# ACR and a Nanobody: Notes on an Interface

The target is ACR from *Varibaculum*; the sequence shown may be one domain of it.

Target, ACR: MKQVKKATIPLELTGLGSSEGDSKTWQLQVTLPKAIGTEDMAVPAGQSLELQLLAVAISEGVSLSVNGAARAEGKCVRCLQPLEKSLDFSLSRVYYYPEELAHLLNEVSDDSSVYADLDEAYQVQPDSRLDLEPLLIDAIVPQIPYSVLCSPDCPGLCPECGIMLAKAEAGHHHEKIDPRWSVLANLFDEQEKKDE

Starting nanobody, numbered sequentially along the chain: QVQLVESGGGLVQAGGSLRLSCAASGFTVTNNLMAWYRQAPGKEREWVAAILPGGDITRYADSVKGRFTISRDNAKNTVYLQMNSLKPEDTAVYYCNVKGFEGLEPGDEYWGQGTQVTVSA

Predicted structure:
């Protein structure tokens, strides 16, 4: 017997009619139990999200749409300054009734690309609940920048001393030594530094 | 101001076709649930078709599947209902509908004034 996965962020479908085309909206505050994001930037656990939800009853399940905003936290990948970004997100997904999902998955064929987005997490649960977590992950993660930067032109840190180049005095520099001479540079490292 | 204005209704013989238009203003049709309903004299208003937010997912009442197609043109902020193989039982006032979601008050529902479709035998 397959174990029923417990919803991490449950949505009760109470009040949504069963006739095709019936719909219901919610305006909810949801506290995230787990962080959502990437290695470089995430919406932290414990943040309260204000969500707008629209559910539409269809023959194979429930179409759920979400709009919301979140504040993600991270560090600039170049200068390591902490930063926040406001993320707006919007996504729609179909949650399938278990029998409909099983039917669709059993139609394995050359249409595997059509079913690549089918996820058992997008399933109407036996107690008429939906888990919002997968929808929120799929809505939020794509809004996080590939490169997390405090500015598009962040100069980063000085590789020699670690100072933030954006805050460094004009003319900040260190002498560069040709790698072919690195052996000699070790002998003189403590005695002499050249201005550049 | 939110407005939905239907057009394209008229008189047509059975087997014919009509295309209804719903021009929207005060919101965008792209990420809202847009639907068509109809009401025949003496009957309750019934759902006909919907186009779901965020994609091309469409759904139809059983009585119109295979004959009607809902679509939208985001650039014109307009939703269409292409009605083919019309039958006398399709005679009704057709209404455009939006349920508030993006750019609208949550939970609000908006209707157009309707356009008459009459299918003669």
């Amino acid at each position: 017997m397959k174990q029923v996965k417990k919803a991490t962020i449950p949505l009760e479908l109470t009040g949504l009619g069963s006739s095709e085309g019936d719909s219901k909206t919610w305006q909810l505050q949801v506290t995230l139990p787990k962080a959502i994001g990437t290695e470089d930037m995430a919406v932290p656990a414990g943040q309260s999200l204000e969500l707008q939800l629209l559910a539409v009853a269809i023959s194979e399940g429930v179409s759920l749409s979400v709009n919301g905003a979140a504040r993600a936290e991270g560090k600039c990948v170049r200068c390591l300054q902490p930063l926040e970004k406001s993320l707006d997100f919007s996504l729609s997904r179909v949650y399938y009734y278990p029998e409909e999902l099983a039917h669709l998955l059993n139609e394995v064929s050359d249409d595997s690309s059509v079913y690549a987005d089918l996820d058992e997490a997008y399933q109407v649960q036996p107690d008429s609940r939906l888990d919002l977590e997968p929808l929120l992950i799929d809505a939020i993660v794509p809004q996080i920048p590939y490169s997390v930067l405090c500015s598009p032109d962040c100069p980063g840190l000085c590789p020699e001393c670690g100072i933030m180049l954006a805050k460094a005095e004009a003319g900040h520099h260190h002498e560069k030594i040709d790698p072919r001479w690195s052996v000699l540079a070790n002998l003189f490292d403590e005695q002499e530094k050249k201005d550049e | 101001q939110v407005q939905l204005v239907e057009s394209g209704g008229g008189l047509v013989q059975a087997g014919g076709s009509l295309r209804l238009s719903c021009a929207a203003s005060g919101f965008t049709v792209t990420n809202n649930l847009m639907a068509w309903y109809r009401q025949a004299p003496g009957k309750e208003r019934e759902w006909v078709a919907a186009i779901l937010p965020g994609g091309d997912i469409t759904r139809y009442a059983d009585s119109v599947k295979g004959r009607f197609t809902i679509s939208r043109d985001n650039a014109k902020n307009t939703v269409y209902l292409q009605m083919n193989s019309l039958k006398p039982e399709d005679t009704a006032v057709y209404y455009c509908n939006v349920k508030g979601f993006e750019g609208l008050e949550p939970g609000d529902e908006y209707w157009g004034q309707g356009t008459q479709v009459t299918v003669s035998a």

Structures and binding effects in these notes are all computed predictions; none has been measured.

## The CDR2 loop and its neighbours

The first mutant carries G55->L, in CDR2. It is predicted to bind better than the starting design, so it becomes the parent. G55 has no steady contact with the target, while L55 rests against target S92. Nearby, binder R59 also reaches target E20, though binder L33 loses its contact with target L54. A likely reason for the gain is size: glycine has no side chain to offer, and leucine brings a sizeable hydrophobic one.

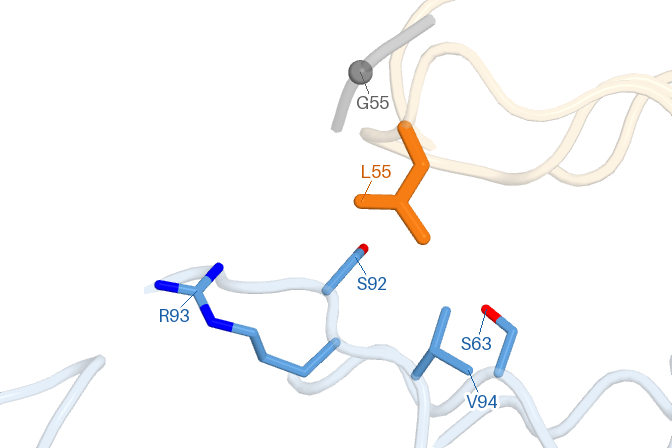
Close-up of G55->L, with the old side chain in gray, the new one in orange and target residues S63, S92, R93 and V94 in blue. Only one of the repeated predictions is pictured each time, with dashes for its possible hydrogen bonds; the text follows the consensus of the predictions, so the two can differ.

The next mutant combines L52->I in CDR2 with P106->I in CDR3. The pair is predicted to boost binding, and both substitutions are carried forward. L52 touches target V56; I52 keeps that contact and adds S63. P106 sits against target Q52, and I106 adds T25. Binder L33 also regains L54, while binder D62 again lies close to target E20, a pairing of like charges. The extra contacts at both positions may explain the gain, but the two substitutions arrive together, so neither can claim it.

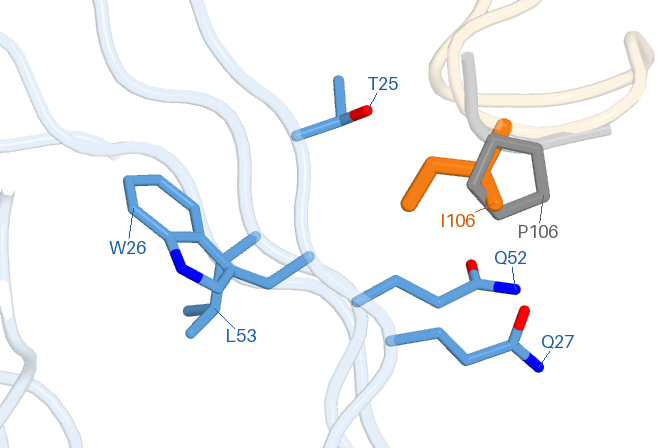
Close-up of P106->I, with target residues T25, W26, Q27, Q52 and L53.

Now take L33->M in CDR1 together with F101->M in CDR3. This mutant is predicted to bind far worse, and the parent stands. In the parent, L33 contacts target L54 and V56, while F101 covers a broad patch: Q52, L53, L54, S65, V66 and N67. With both methionines in place, the model no longer settles on a dependable arrangement, so there are no new contacts to read. Methionine is hydrophobic too, so loss of greasy character is not the explanation, and the data do not say which substitution does the harm.

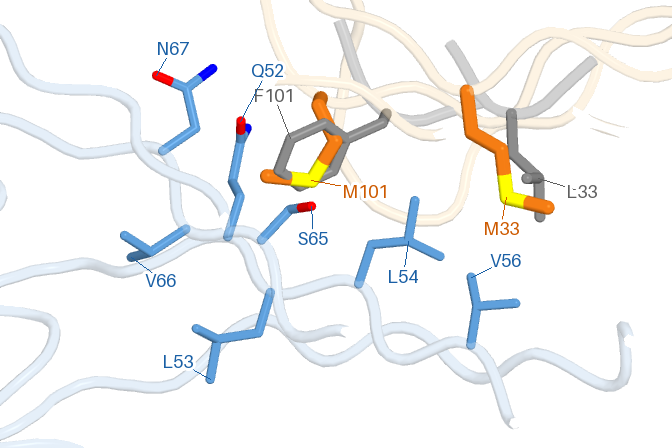
Close-up of F101->M and L33->M, with target residues Q52, L53, L54, V56, S65, V66 and N67.

Back in CDR2, the next mutant tests L55->V. Predicted binding is essentially unchanged, and the parent is kept. L55 contacts target S92 and R93; the smaller V55 holds S92 only. The backbone hydrogen bond from binder P53 to S92 disappears, but so does the close approach of D62 to E20. These losses and the relief of like charges may roughly cancel.

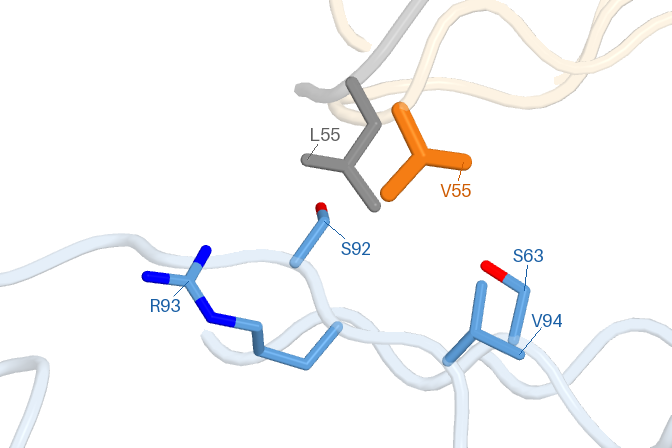
Close-up of L55->V, with target residues S63, S92, R93 and V94.

## The CDR3 loop

The next mutant joins E102->F and I106->A, both in CDR3. It is predicted to bind about as well as the parent, which stays in place. E102 makes only marginal contact with target N67, whereas F102 sits firmly against it. At 106 the trade runs the other way: I106 contacts T25 and Q52, and the small A106 merely grazes T25, W26 and Q27. Binder K99 swaps its hydrogen bond to S23 for simple packing, and the backbone of G107 gains a hydrogen bond to T25. One reading is that contact gained at 102 offsets contact lost at 106.

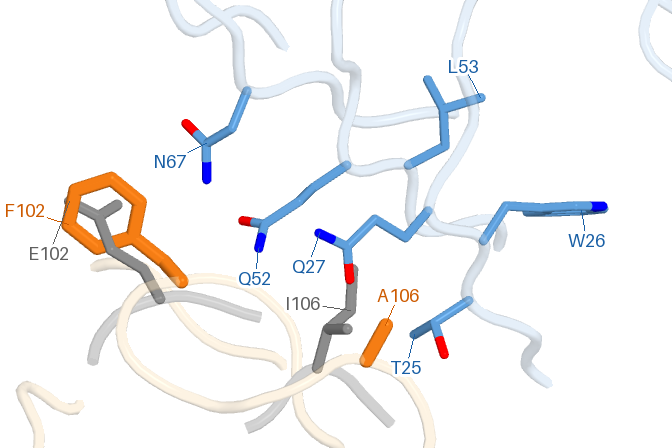
Close-up of I106->A and E102->F, with target residues T25, W26, Q27, Q52, L53 and N67.

F101->L and I106->D come next, again both in CDR3. The predicted loss is large, and the parent is unchanged. F101 brings its broad patch of contacts and I106 its packing on T25 and Q52; in the mutant the model finds no reliable placement for either replacement. A negative charge at 106, where a hydrophobic side chain had been packing, is a plausible culprit. Still, F101 changes at the same time, so the blame cannot be assigned.

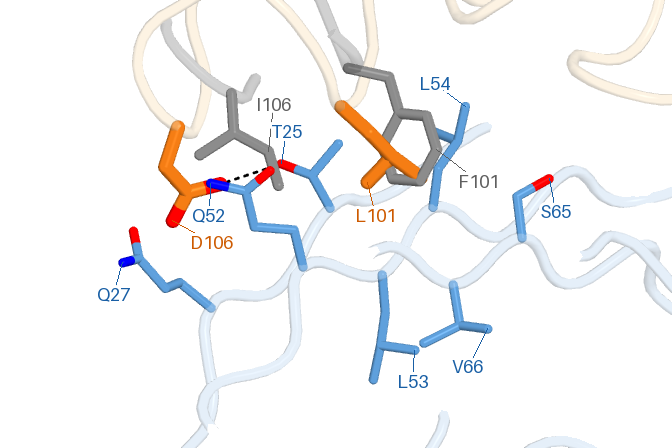
Close-up of F101->L and I106->D, with target residues T25, Q27, Q52, L53, L54, S65 and V66.

The following mutant pairs K99->N with I106->P, which puts back the proline of the starting design. It is predicted to bind far worse, so the parent remains. The K99 side chain hydrogen-bonds to S23, including its backbone, and packs against T25. N99 keeps a hydrogen bond to S23 but loses the rest. P106 still packs, on Q27 and Q52, and the G107 backbone bonds to T25. Asparagine is shorter than lysine and uncharged, which may explain the lost reach at 99, but the pair leaves each substitution's share open.

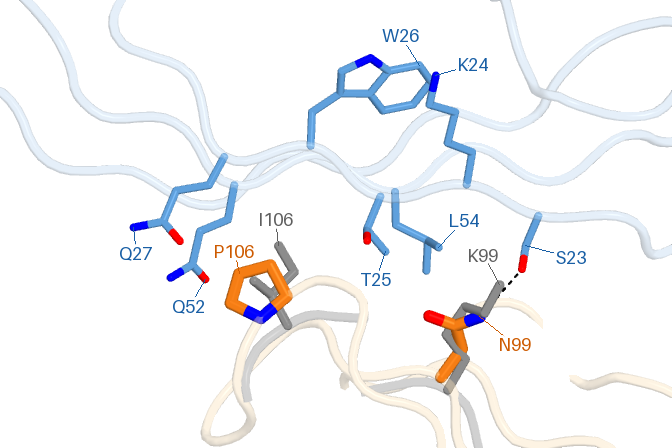
Close-up of I106->P and K99->N, with target residues S23, K24, T25, W26, Q27, Q52 and L54.

Position 99 is tested again, now as K99->F alongside L33->A in CDR1. This too is predicted to diminish binding severely, and neither substitution is kept. The parent's L33 contacts L54 and V56, and its K99 bonds to S23 and packs on T25. No trustworthy pose emerges for the mutant. Alanine gives up most of leucine's bulk, and phenylalanine cannot replace lysine's side-chain hydrogen bonds. Either could matter, and this mutant does not separate them.

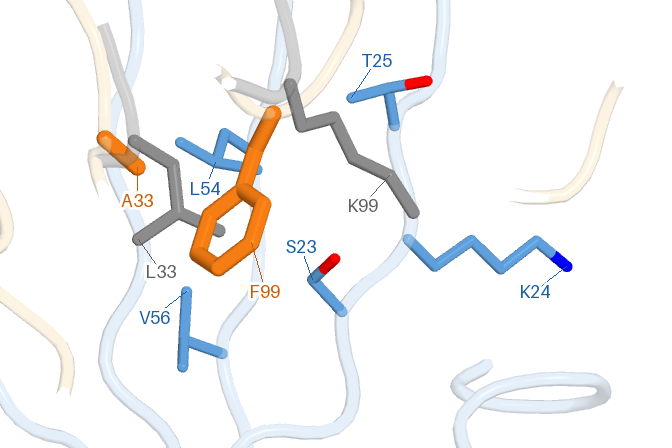
Close-up of K99->F and L33->A, the mutant laid onto the earlier design's pose, with target residues S23, K24, T25, L54 and V56.

I106->V is combined with G107->N, its neighbour in CDR3. The prediction is a near tie, so the parent is retained. V106 keeps T25 and Q52 and also touches W26 and Q27. G107 has only a slight contact with T25, while N107 hydrogen-bonds to it through both backbone and side chain. On contacts alone one might expect a gain; none is predicted, and the contacts do not say why.

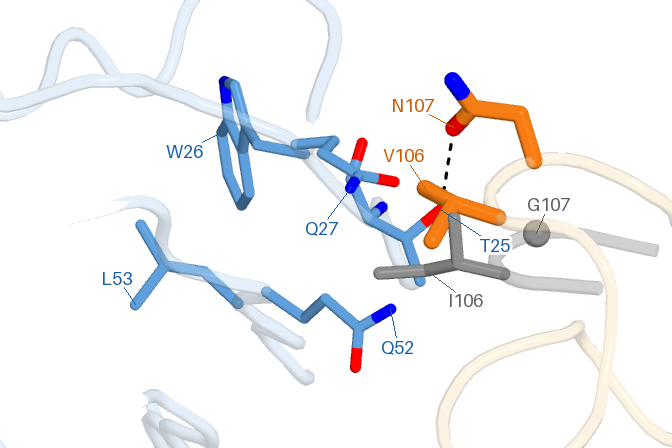
Close-up of I106->V and G107->N, with target residues T25, W26, Q27, Q52 and L53.

The next mutant changes one residue, F101->V. It is predicted to bind far worse, and F101 stays in the parent. Here the loss belongs to a single substitution. F101 spans Q52, L53, L54, S65, V66 and N67, and with valine the model cannot place the binder with confidence. Valine is hydrophobic but much smaller, so it probably cannot cover the same patch.

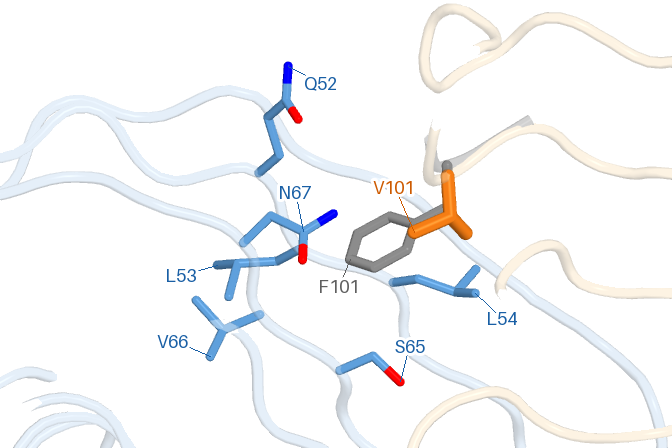
Close-up of F101->V, the mutant laid onto the earlier design's pose, with target residues Q52, L53, L54, S65, V66 and N67.

## CDR2 and CDR1 together

Two CDR2 substitutions follow, I52->R and I57->M. Together they are predicted to weaken binding greatly, and the parent carries on unchanged. I52 packs against V56 and S63, while I57 has just a slight contact with V94. The mutant yields no dependable pose. Arginine puts a long, charged side chain where a hydrophobic one had met V56, which may be the larger problem, though I57->M is not tested apart from it.

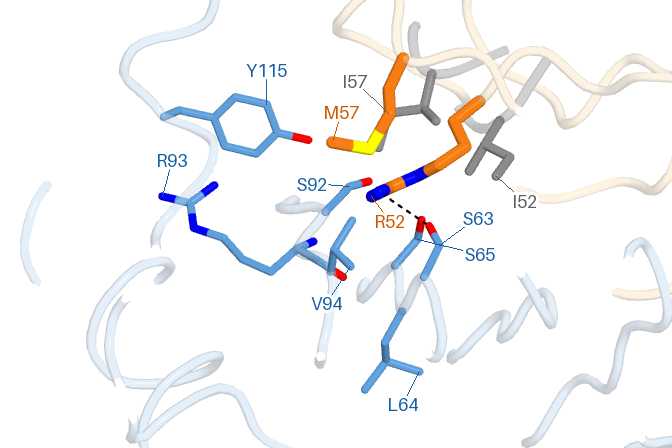
Close-up of I52->R and I57->M, with target residues S63, L64, S65, S92, R93, V94 and Y115.

In CDR1, L33->G is made alone. The predicted loss is again large, and L33 is kept. The parent's leucine touches L54 and V56, two hydrophobic target residues; glycine has no side chain to meet them, and the modelled complex becomes unreliable. The loss of that hydrophobic contact is the likely cause.

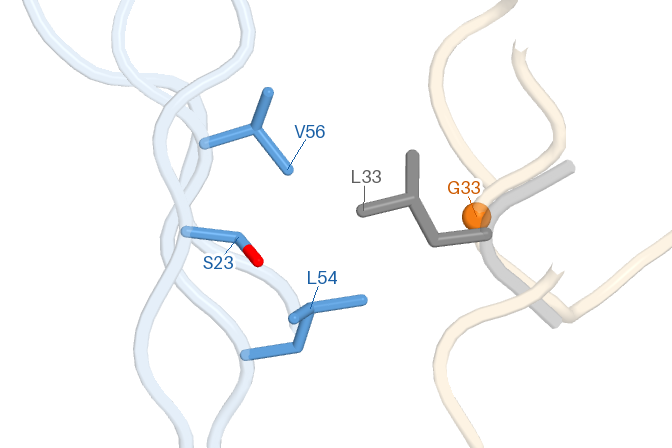
Close-up of L33->G, with target residues S23, L54 and V56.

R59->L, in CDR2, is another single substitution. It is predicted to bind better, and L59 enters the parent. R59 packs on target I58 and forms a salt bridge with target E60. L59 gives up the salt bridge, keeps I58 and adds contact with E20, while D62 no longer sits close to E20. Leucine's hydrophobic match to I58 may be worth more here than the salt bridge.

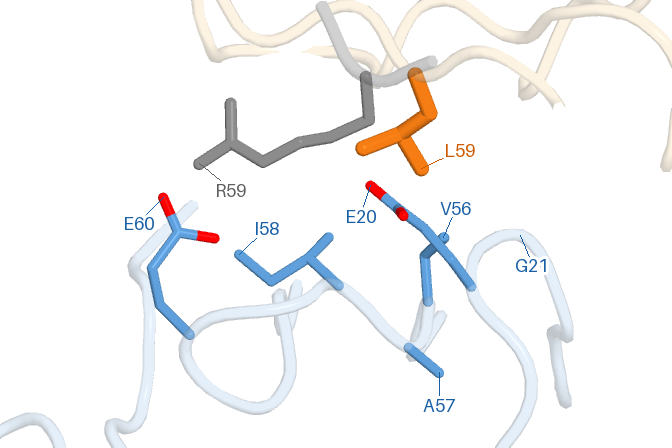
Close-up of R59->L, with target residues E20, G21, V56, A57, I58 and E60.

## CDR3 and CDR2 revisited

F101->L returns, this time with E102->V beside it. The mutant is predicted to bind better, and it becomes the parent. L101 contacts fewer residues than F101, namely Q52, S65 and N67, but its backbone gains a hydrogen bond to N67. V102 packs on N67, which E102 hardly met. Binder L55 picks up R93, and K99 loses its bond to the S23 backbone. Replacing a charged side chain with a hydrophobic one at 102 may help, but the gain belongs to the pair. Leucine at 101 is therefore workable in this company.

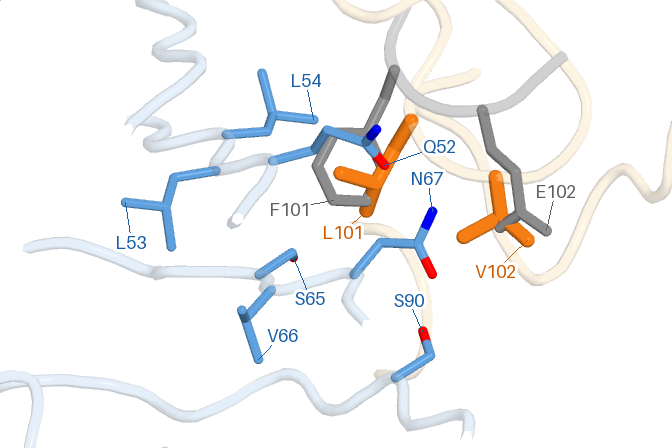
Close-up of F101->L and E102->V, with target residues Q52, L53, L54, S65, V66, N67 and S90.

The next mutant joins I52->N in CDR2 with L101->E in CDR3. It is predicted to bind far worse, and the parent stands. N52 trades contact with V56 for a hydrogen bond to S65. E101 loses S65 and N67 and only brushes T25 and Q52. The whole pose shifts: L59 gains V56 and S63 and I57 gains S92, but L55 loses S92 and R93, and the P53 backbone loses its bond to S92. Both substitutions put polar groups where hydrophobic ones had packed, a likely source of trouble that cannot be divided between them.

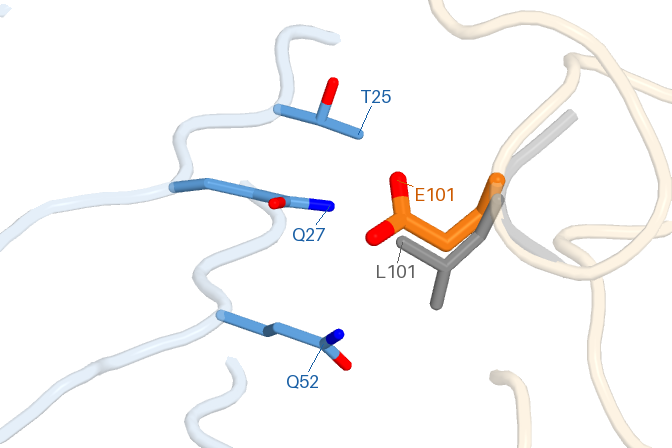
Close-up of L101->E, the old binder laid onto the new pose, with target residues T25, Q27 and Q52.

The best design overall is thus the parent with L52->I, G55->L, R59->L, F101->L, E102->V and P106->I, predicted to bind far better than the starting nanobody.

Best design: QVQLVESGGGLVQAGGSLRLSCAASGFTVTNNLMAWYRQAPGKEREWVAAIIPGLDITLYADSVKGRFTISRDNAKNTVYLQMNSLKPEDTAVYYCNVKGLVGLEIGDEYWGQGTQVTVSA

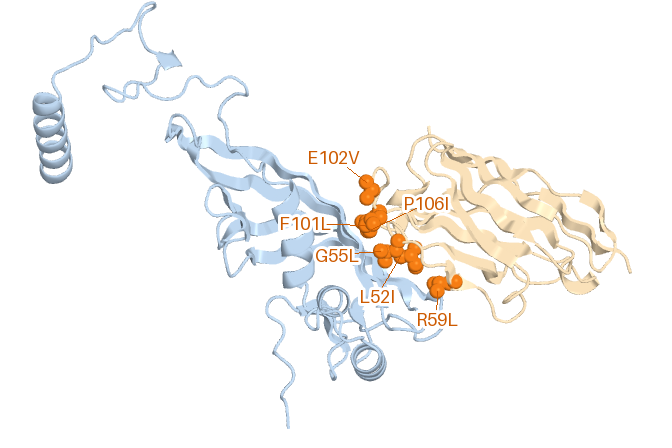
The whole complex, with the target in pale blue, the binder in pale orange and the side chains that differ from the start as orange spheres.

## What this target wants from a binder

The predictions favor hydrophobic side chains at the core of the interface. At 33, keep leucine against L54 and V56: glycine alone is costly, and alanine and methionine appear only in losing pairs. At 101, favor phenylalanine, or leucine when valine is at 102. Valine at 101 is costly alone, and methionine and glutamate fall in losing pairs.

In CDR2, the predictions favor isoleucine at 52, with arginine and asparagine both in losing pairs. They favor leucine at 55, where valine does about as well, and leucine over arginine at 59, the clearest case of packing outweighing a salt bridge.

Elsewhere in CDR3, a hydrophobic residue at 102 looks useful against N67, though it is never tested alone. At 106, isoleucine is a sound choice; valine and alanine hold up in their pairs, while aspartate and a return to proline sit in losing ones. Lysine at 99 is best left to bond with S23, since both replacements accompany large losses, though never by themselves.

What to avoid, then, is charge or lost bulk where the binder meets the target's hydrophobic residues, with the caution that several of these lessons rest on paired substitutions.